Substitutions in a nanobody against bacterial acylphosphatase

The target is a bacterial acylphosphatase: MLQYKLKIVGVVQGVGFRYFVRQKATRLELTGAVWNCPDGSVEVVVQGEQALLDQLVEQCKLGPAYSKVATVDVEREEVCDNLMGFEIRR

The starting nanobody, numbered sequentially rather than by an antibody scheme, is: EVQLVESGGGLVQPGGSLTLSCAASGFTVSTYVMAWYRQAPGKKRELVAGVNIGGITAYMDSVKGRFTISRDNAKNSVYLQMNSLRAEDTAVYYCAAGSPDEDDIGYWGQGTLVTVSS

Modelled complex:
């Protein structure tokens, strides 16, 4: 069980990105959360097996059809608490 | 009421230039993600260029270096400068606005036709 923190920069807010991430993460049975940041980026915290986390990262590099992802920065983090489900945070 | 009104489309020869304008009312353009999309006949609507609330721009690969999106907060408007136009740029171009508080694009303009032909 690993935890990733993603920072997704580009035209990524207001284009269905958070729903896209939840849909993909849920399909991969990953847990975590996604939210919009004041600087225009989208951030994700996500827990699961490394191979599935890496698949989610590749999906985030593509994004939904109406988005354009410029960068996806990935940080590995320590797992302190298990997250349940995958939610969109405000 | 929110409105987006595009203008500046027309017929232009290959290699030519056009400037599209999008005048917004009912909201402040700097607080929204503003973008241009295009749709050619028989094709899906696709992102051309956008600017996020932080001012970061992004472009589809085929227009990079040829098109420039800009935002004029004083005129509450967004522009798309299109240079070195090609036949494949022929499409209806739409201005769109997405609130960072919503998941989806909330507002679309009616579109302006750009035709690139000899």

All structures and binding outcomes here are computed predictions, not measurements.

1. In the starting nanobody, our first baseline, CDR3 residue S99 grazes the target's G14, while D103 forms a salt bridge with target R18 and backbone hydrogen bonds with V15 and G16. What does S99R/D103S do? Predicted affinity is much lower, and no reliable complex emerges. Removing an acid and adding a base near the target's arginine probably spoils the charge match, though the two effects cannot be separated.

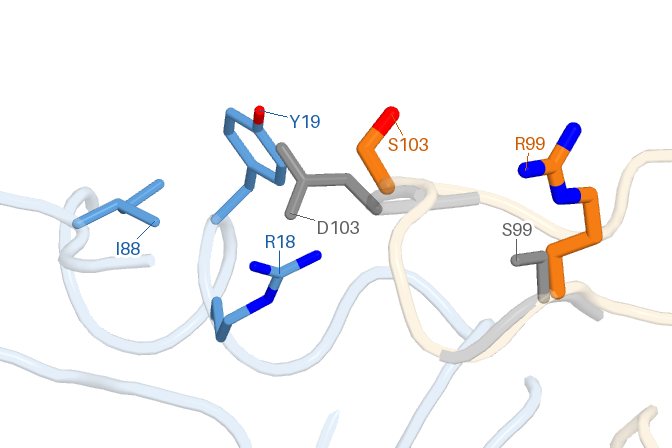
S99R/D103S is shown near target R18, Y19 and I88, with old side chains in gray, new ones in orange and target residues in blue. Dashes in these pictures mark polar contacts in a single prediction; a bond that most other predictions lack is treated as absent in the text.

2. V33 in CDR1 rests against the target's Q13. How does V33I, which adds one carbon, compare? The design is predicted to bind worse. Its placement on the target is uncertain, but there may be little room for a longer branched side chain here.

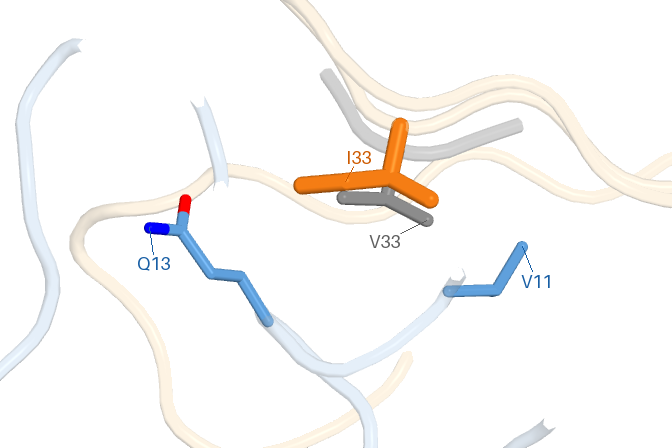
V33I is shown with target V11 and Q13.

3. What follows from I105P, in CDR3, where the isoleucine lies against the target's V15 and Y66 and makes a backbone hydrogen bond with G14? Predicted affinity is lower, with no dependable binding geometry. Proline lacks an amide hydrogen and restricts the backbone, so it may disturb both the hydrogen bonding and the hydrophobic fit.

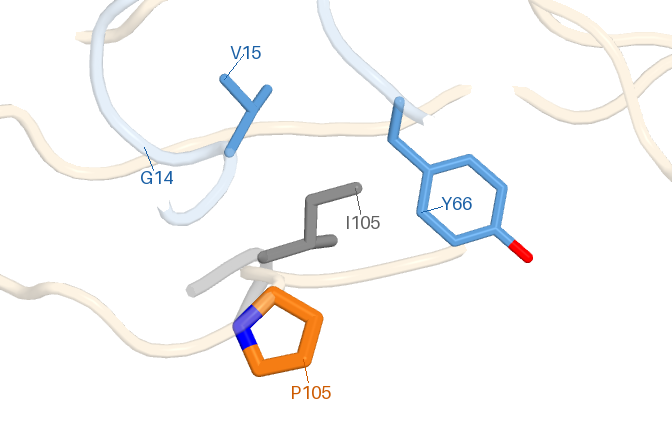
I105P appears beside target G14, V15 and Y66.

4. In CDR3, G98 brushes the target's G14, and D104 brushes G14 and G16. How does G98Q/D104Q fare? The pair is predicted to be harmful, and the nanobody has no clear placement. Crowding at position 98 or the loss of charge at 104 could be responsible.

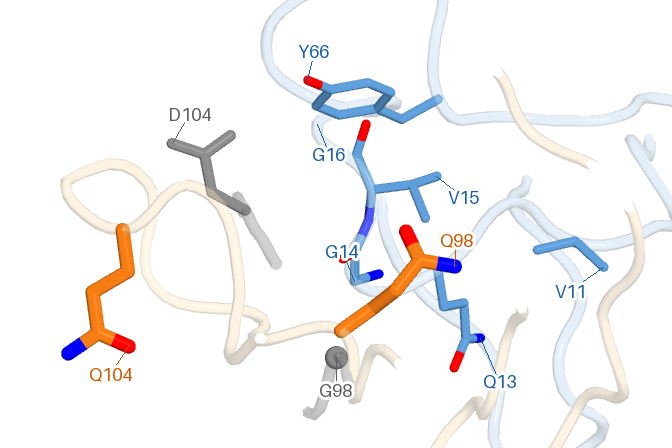
G98Q/D104Q is laid onto the baseline's pose, near target Q13, G14, V15 and G16.

5. G54 in CDR2 makes only light contact with the target's D39. What is the effect of G54N? This design is predicted to bind worse, and its interface cannot be modelled with confidence. The loop may depend on glycine's small size or its freedom to turn tightly.

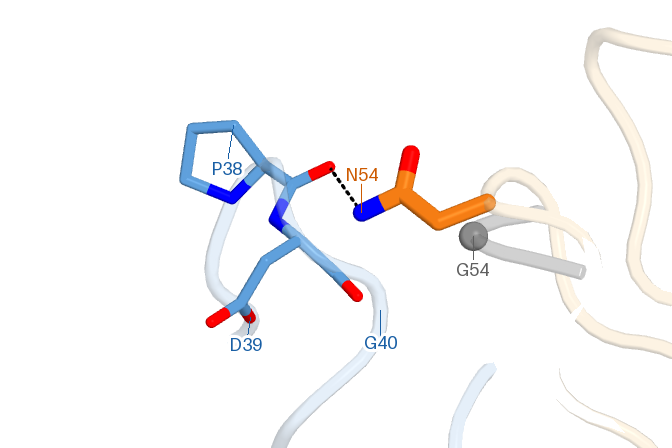
G54N is shown with target P38, D39 and G40.

6. P100 in CDR3 sits against the target's Q13 and hydrogen bonds to N36 through its backbone, while I105 contacts target G14, V15 and Y66. What happens with P100D/I105P? Predicted affinity is far lower, and no convincing complex forms. The loss exceeds that from I105P alone, suggesting that P100D adds a cost, perhaps by loosening the loop.

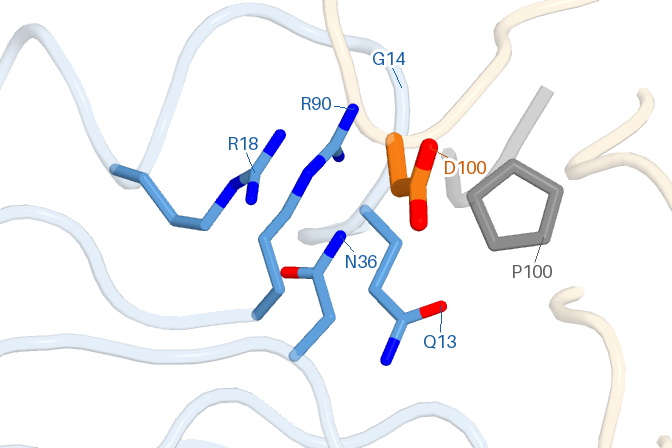
P100D appears among target Q13, G14, R18, N36 and R90.

7. G50 in CDR2 only skims the target's V11, and P100 meets target Q13 and N36. Does G50W/P100Q change the prediction? Predicted affinity is about the same, although the nanobody shifts. W50 lies against target V11 and Q13 and hydrogen bonds to the Q13 backbone, while Q100 bonds to target R18 and N36. The nanobody's V33 and R45 gain contacts with target G14 and Y66, respectively, and its L47 moves from target K68 to V11. However, its N52 loses a hydrogen bond to target G10 and its I53 leaves target G40. Gains and losses seem to cancel, and the baseline stays.

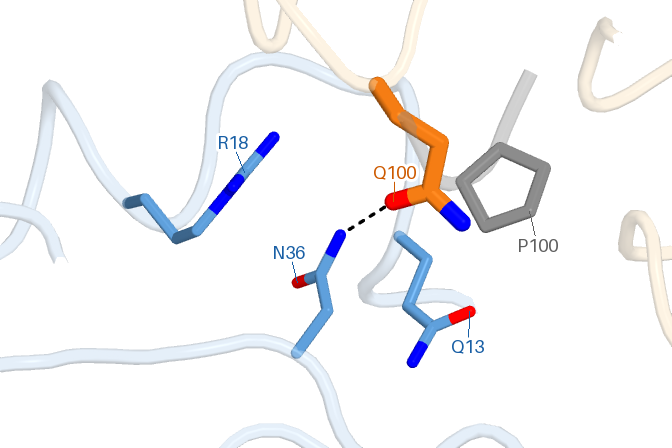
P100Q is shown with target Q13, R18 and N36.

8. What about P100A/D104E, which replaces the proline lying against target Q13 and lengthens the acid beside target G14 and G16? The combination is predicted to be harmless, with no clear gain, and is not kept. A100 retains the backbone hydrogen bond to target N36 but loses the packing against Q13, and E104 lightly contacts target G14, V15 and G16. Either both substitutions matter little or they offset each other.

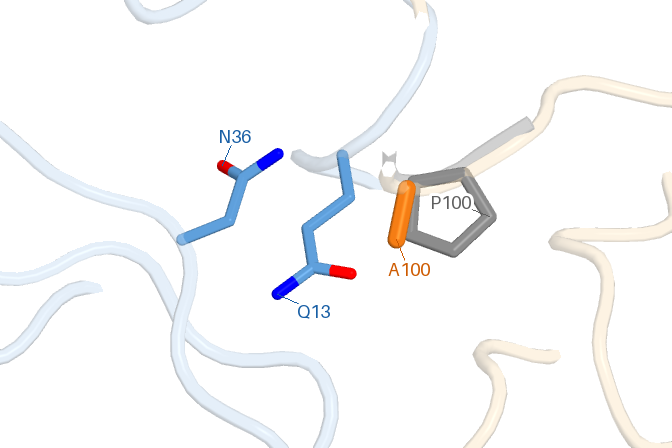
P100A appears beside target Q13 and N36.

9. How does D104E fare alone, at the edge of target G14 and G16, with P100 left in place? Predicted affinity is higher, and this design becomes the baseline. The contacts do not explain why: E104 only grazes target G14, V15 and G16, and the neighboring D103 loses its backbone bond to target V15. Comparison with design 8 suggests that P100A cancels the benefit there.

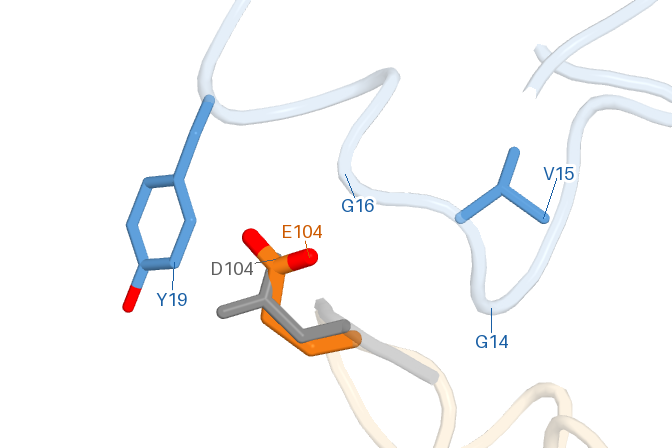
D104E is shown with target G14, V15, G16 and Y19.

10. I53 in CDR2 rests on the target's G40, and D103 bonds to the backbone of target G16 and pairs with R18. What does I53M/D103N do? The design is predicted to bind much worse and has no trustworthy placement. Asparagine resembles aspartate in shape but cannot form a salt bridge, which makes the lost charge a likely cause, although I53M may contribute.

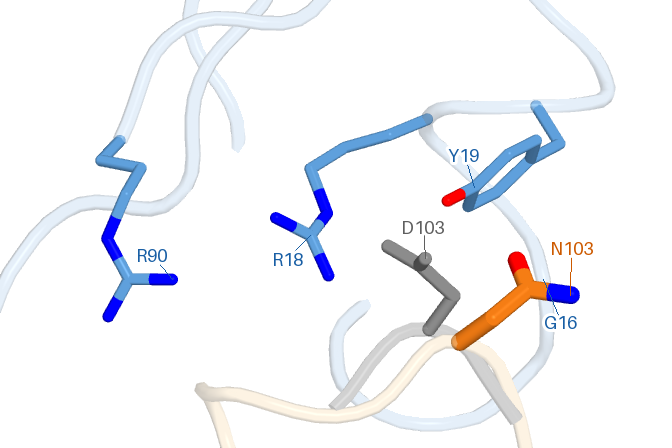
D103N appears among target G16, R18, Y19 and R90.

11. N52 in CDR2 hydrogen bonds to the backbone of target G10, and the backbone of E102 in CDR3 bonds to target R18. What is expected of N52E/E102H? Predicted affinity is far lower, leaving the bound arrangement unresolved. A charged glutamate cannot donate a hydrogen bond as asparagine can, and histidine removes a negative charge near the target's arginine. Either could account for the loss.

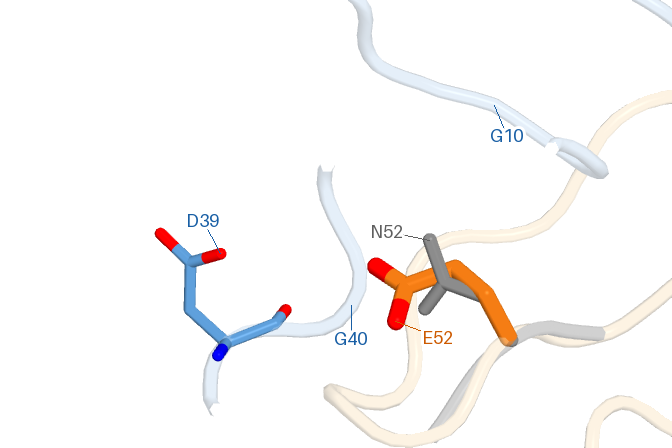
N52E is shown with target G10, D39 and G40.

12. In CDR3, S99 and D101 make glancing contacts with target G14 and R18, respectively. How does S99K/D101N compare with the baseline? It is predicted to be very harmful, and no reliable interface is found. As in design 1, a base enters position 99 while an acid is removed, so a more positive CDR3 may be a poor match for target R18.

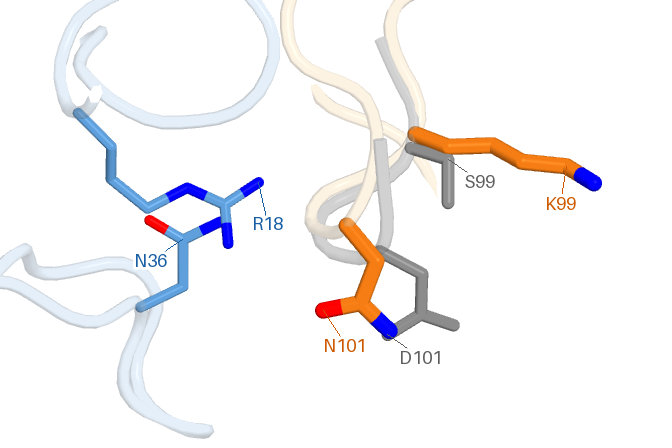
S99K/D101N appears beside target R18 and N36.

13. What happens when V33H/I105F puts rings in place of the valine against target Q13 and the isoleucine against target V15 and Y66? The design is predicted to bind worse. H33 touches and hydrogen bonds to target Q13, while F105 keeps the backbone bond to target G14 and lies against V11, G14 and V15, but no longer Y66. The nanobody's R45, L47 and D103 gain contacts with target Y66, S67 and V15, respectively, but its W108 leaves target Y66 and its E102 loses the bond to target R18. The larger side chains may force an unfavorable exchange of contacts.

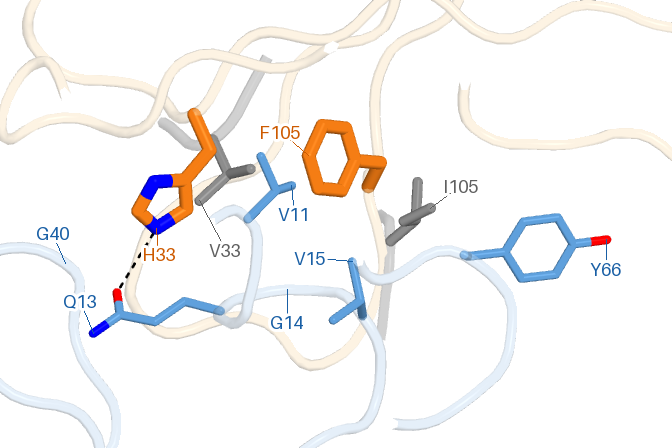
V33H/I105F is shown with target V11, Q13, G14, V15 and Y66.

14. In CDR2, G54 skims the target's D39 and I56 leans on the target's V9. What is the result of G54A/I56V? Predicted affinity is lower. Both contacts persist, so they offer no explanation. Since G54N is also unfavorable, the loss of glycine is the likelier cause.

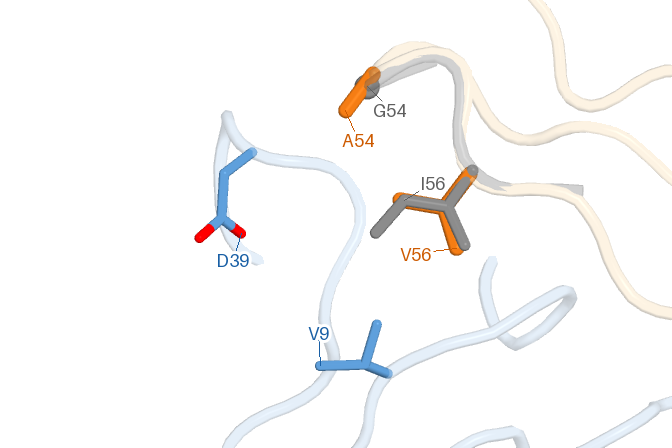
G54A/I56V appears beside target V9 and D39.

15. D103 pairs with the target's R18 and bonds to the backbone of G16. How does D103L fare? This substitution alone is predicted to be very harmful, with no well-defined complex. Leucine offers the arginine no charged partner. Together with the designs carrying serine or asparagine here, this points to the salt bridge as an anchor.

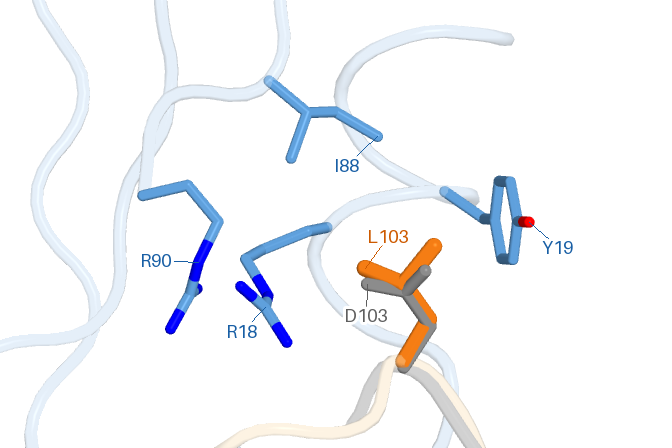
D103L is shown with target R18, Y19, I88 and R90.

16. I56 contacts the target's V9, while its CDR2 neighbor T57 has no consistent contact with the target. What does I56V/T57I do? The design is predicted to bind better, and both substitutions join D104E in the baseline. V56 still rests on target V9 and I57 has no steady partner, so the contacts leave the gain unexplained. I57 might influence the shape of CDR2, but neither substitution is tested alone.

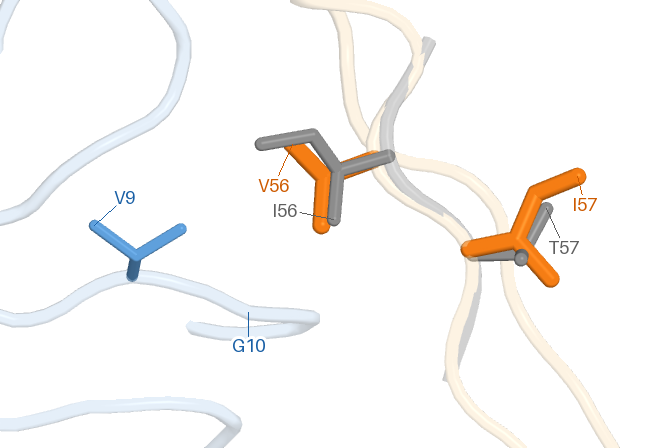
I56V/T57I appears beside target V9 and G10.

17. I53 lies against the target's G40, and E104 lightly touches target G14 and G16. What comes of I53F/E104A? Predicted affinity is much lower, and the nanobody cannot be placed reliably. The ring may be too bulky for position 53, or CDR3 may need its acid at 104, which design 4 also removes.

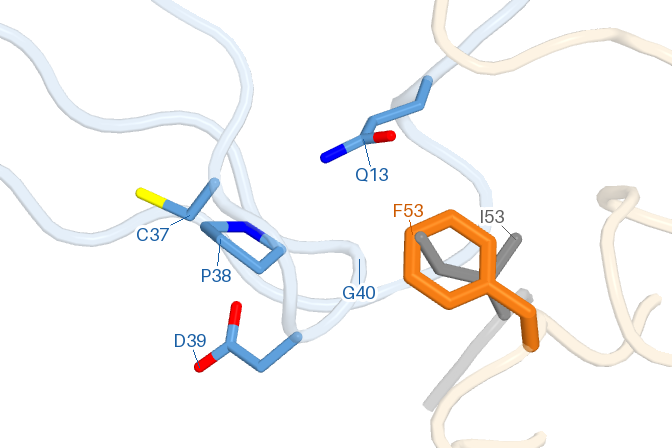
I53F is shown with target Q13, C37, P38, D39 and G40.

18. G98 just reaches the target's G14. How does G98R affect the design? It is predicted to bind far worse, with no credible bound arrangement. Arginine probably crowds the target loop, as glutamine may in design 4, and it also makes CDR3 more positive.

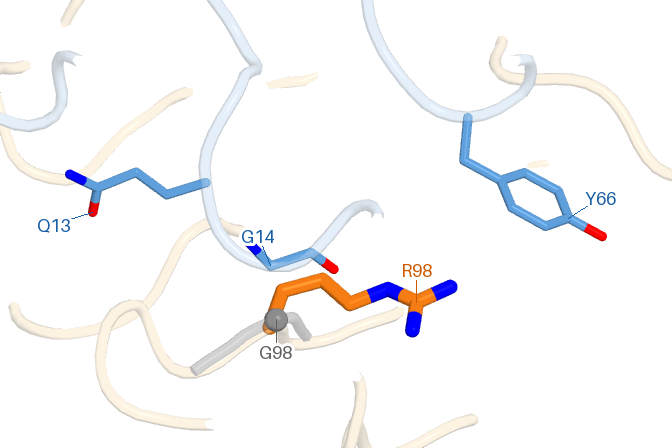
G98R appears beside target Q13, G14 and Y66.

19. V33 rests against the target's Q13, and D101 grazes the target's R18. What does V33T/D101Y do? Predicted affinity is much higher, and both substitutions are kept. T33 hydrogen bonds to the backbone of target Q13, while Y101 still only grazes R18. Threonine supplies a hydroxyl in a side chain of valine's size, a plausible source of the gain, though its effect is not separated from that of D101Y. The result also suggests that position 101 need not be acidic.

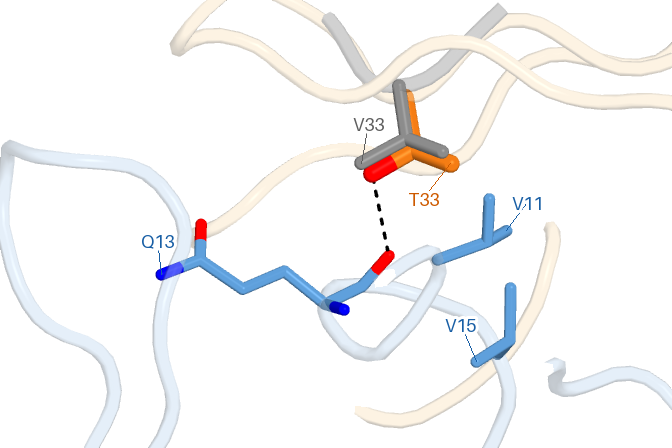
V33T is shown with target V11, Q13 and V15.

The best design overall carries V33T/I56V/T57I/D101Y/D104E and is predicted to bind far better than the starting nanobody. Its sequence is: EVQLVESGGGLVQPGGSLTLSCAASGFTVSTYTMAWYRQAPGKKRELVAGVNIGGVIAYMDSVKGRFTISRDNAKNSVYLQMNSLRAEDTAVYYCAAGSPYEDEIGYWGQGTLVTVSS

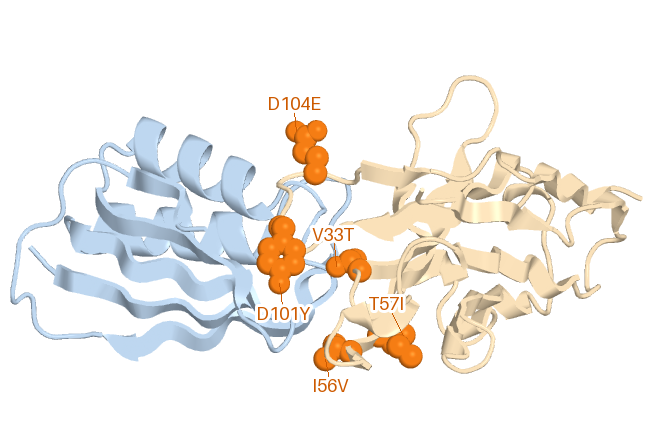
The final complex is shown with the target in pale blue, the nanobody in pale orange and the side chains that differ from the start as orange spheres.

The predictions favor a binder whose CDR3 backbone pairs with the target loop from G14 to G16 and presents an aspartate at 103. In the confidently modelled final complex, D103 forms salt bridges with target R18 and R90. The backbones of P100 and E102 bond to target N36 and R18, respectively, and I105 supplies an aliphatic side chain against target V15 and Y66. Glutamate is preferred to aspartate at 104.

In the other loops, the favored design has a small hydrogen-bonding residue, T33, at target Q13, and an amide, N52, at target G10. Its aliphatic I53 and V56 meet target G40 and V9. Framework positions, though not varied here, also carry the interface: the aromatic Y37 and W108 meet target Y66, while L47 and the acidic D61 join CDR2's A58 around target K68.

The predictions argue against removing the charge at 103, replacing the glycines at 54 and 98, enlarging residue 33 or putting proline at 105. They also disfavor basic residues at 98 and 99, although the evidence at 99 comes only from paired substitutions.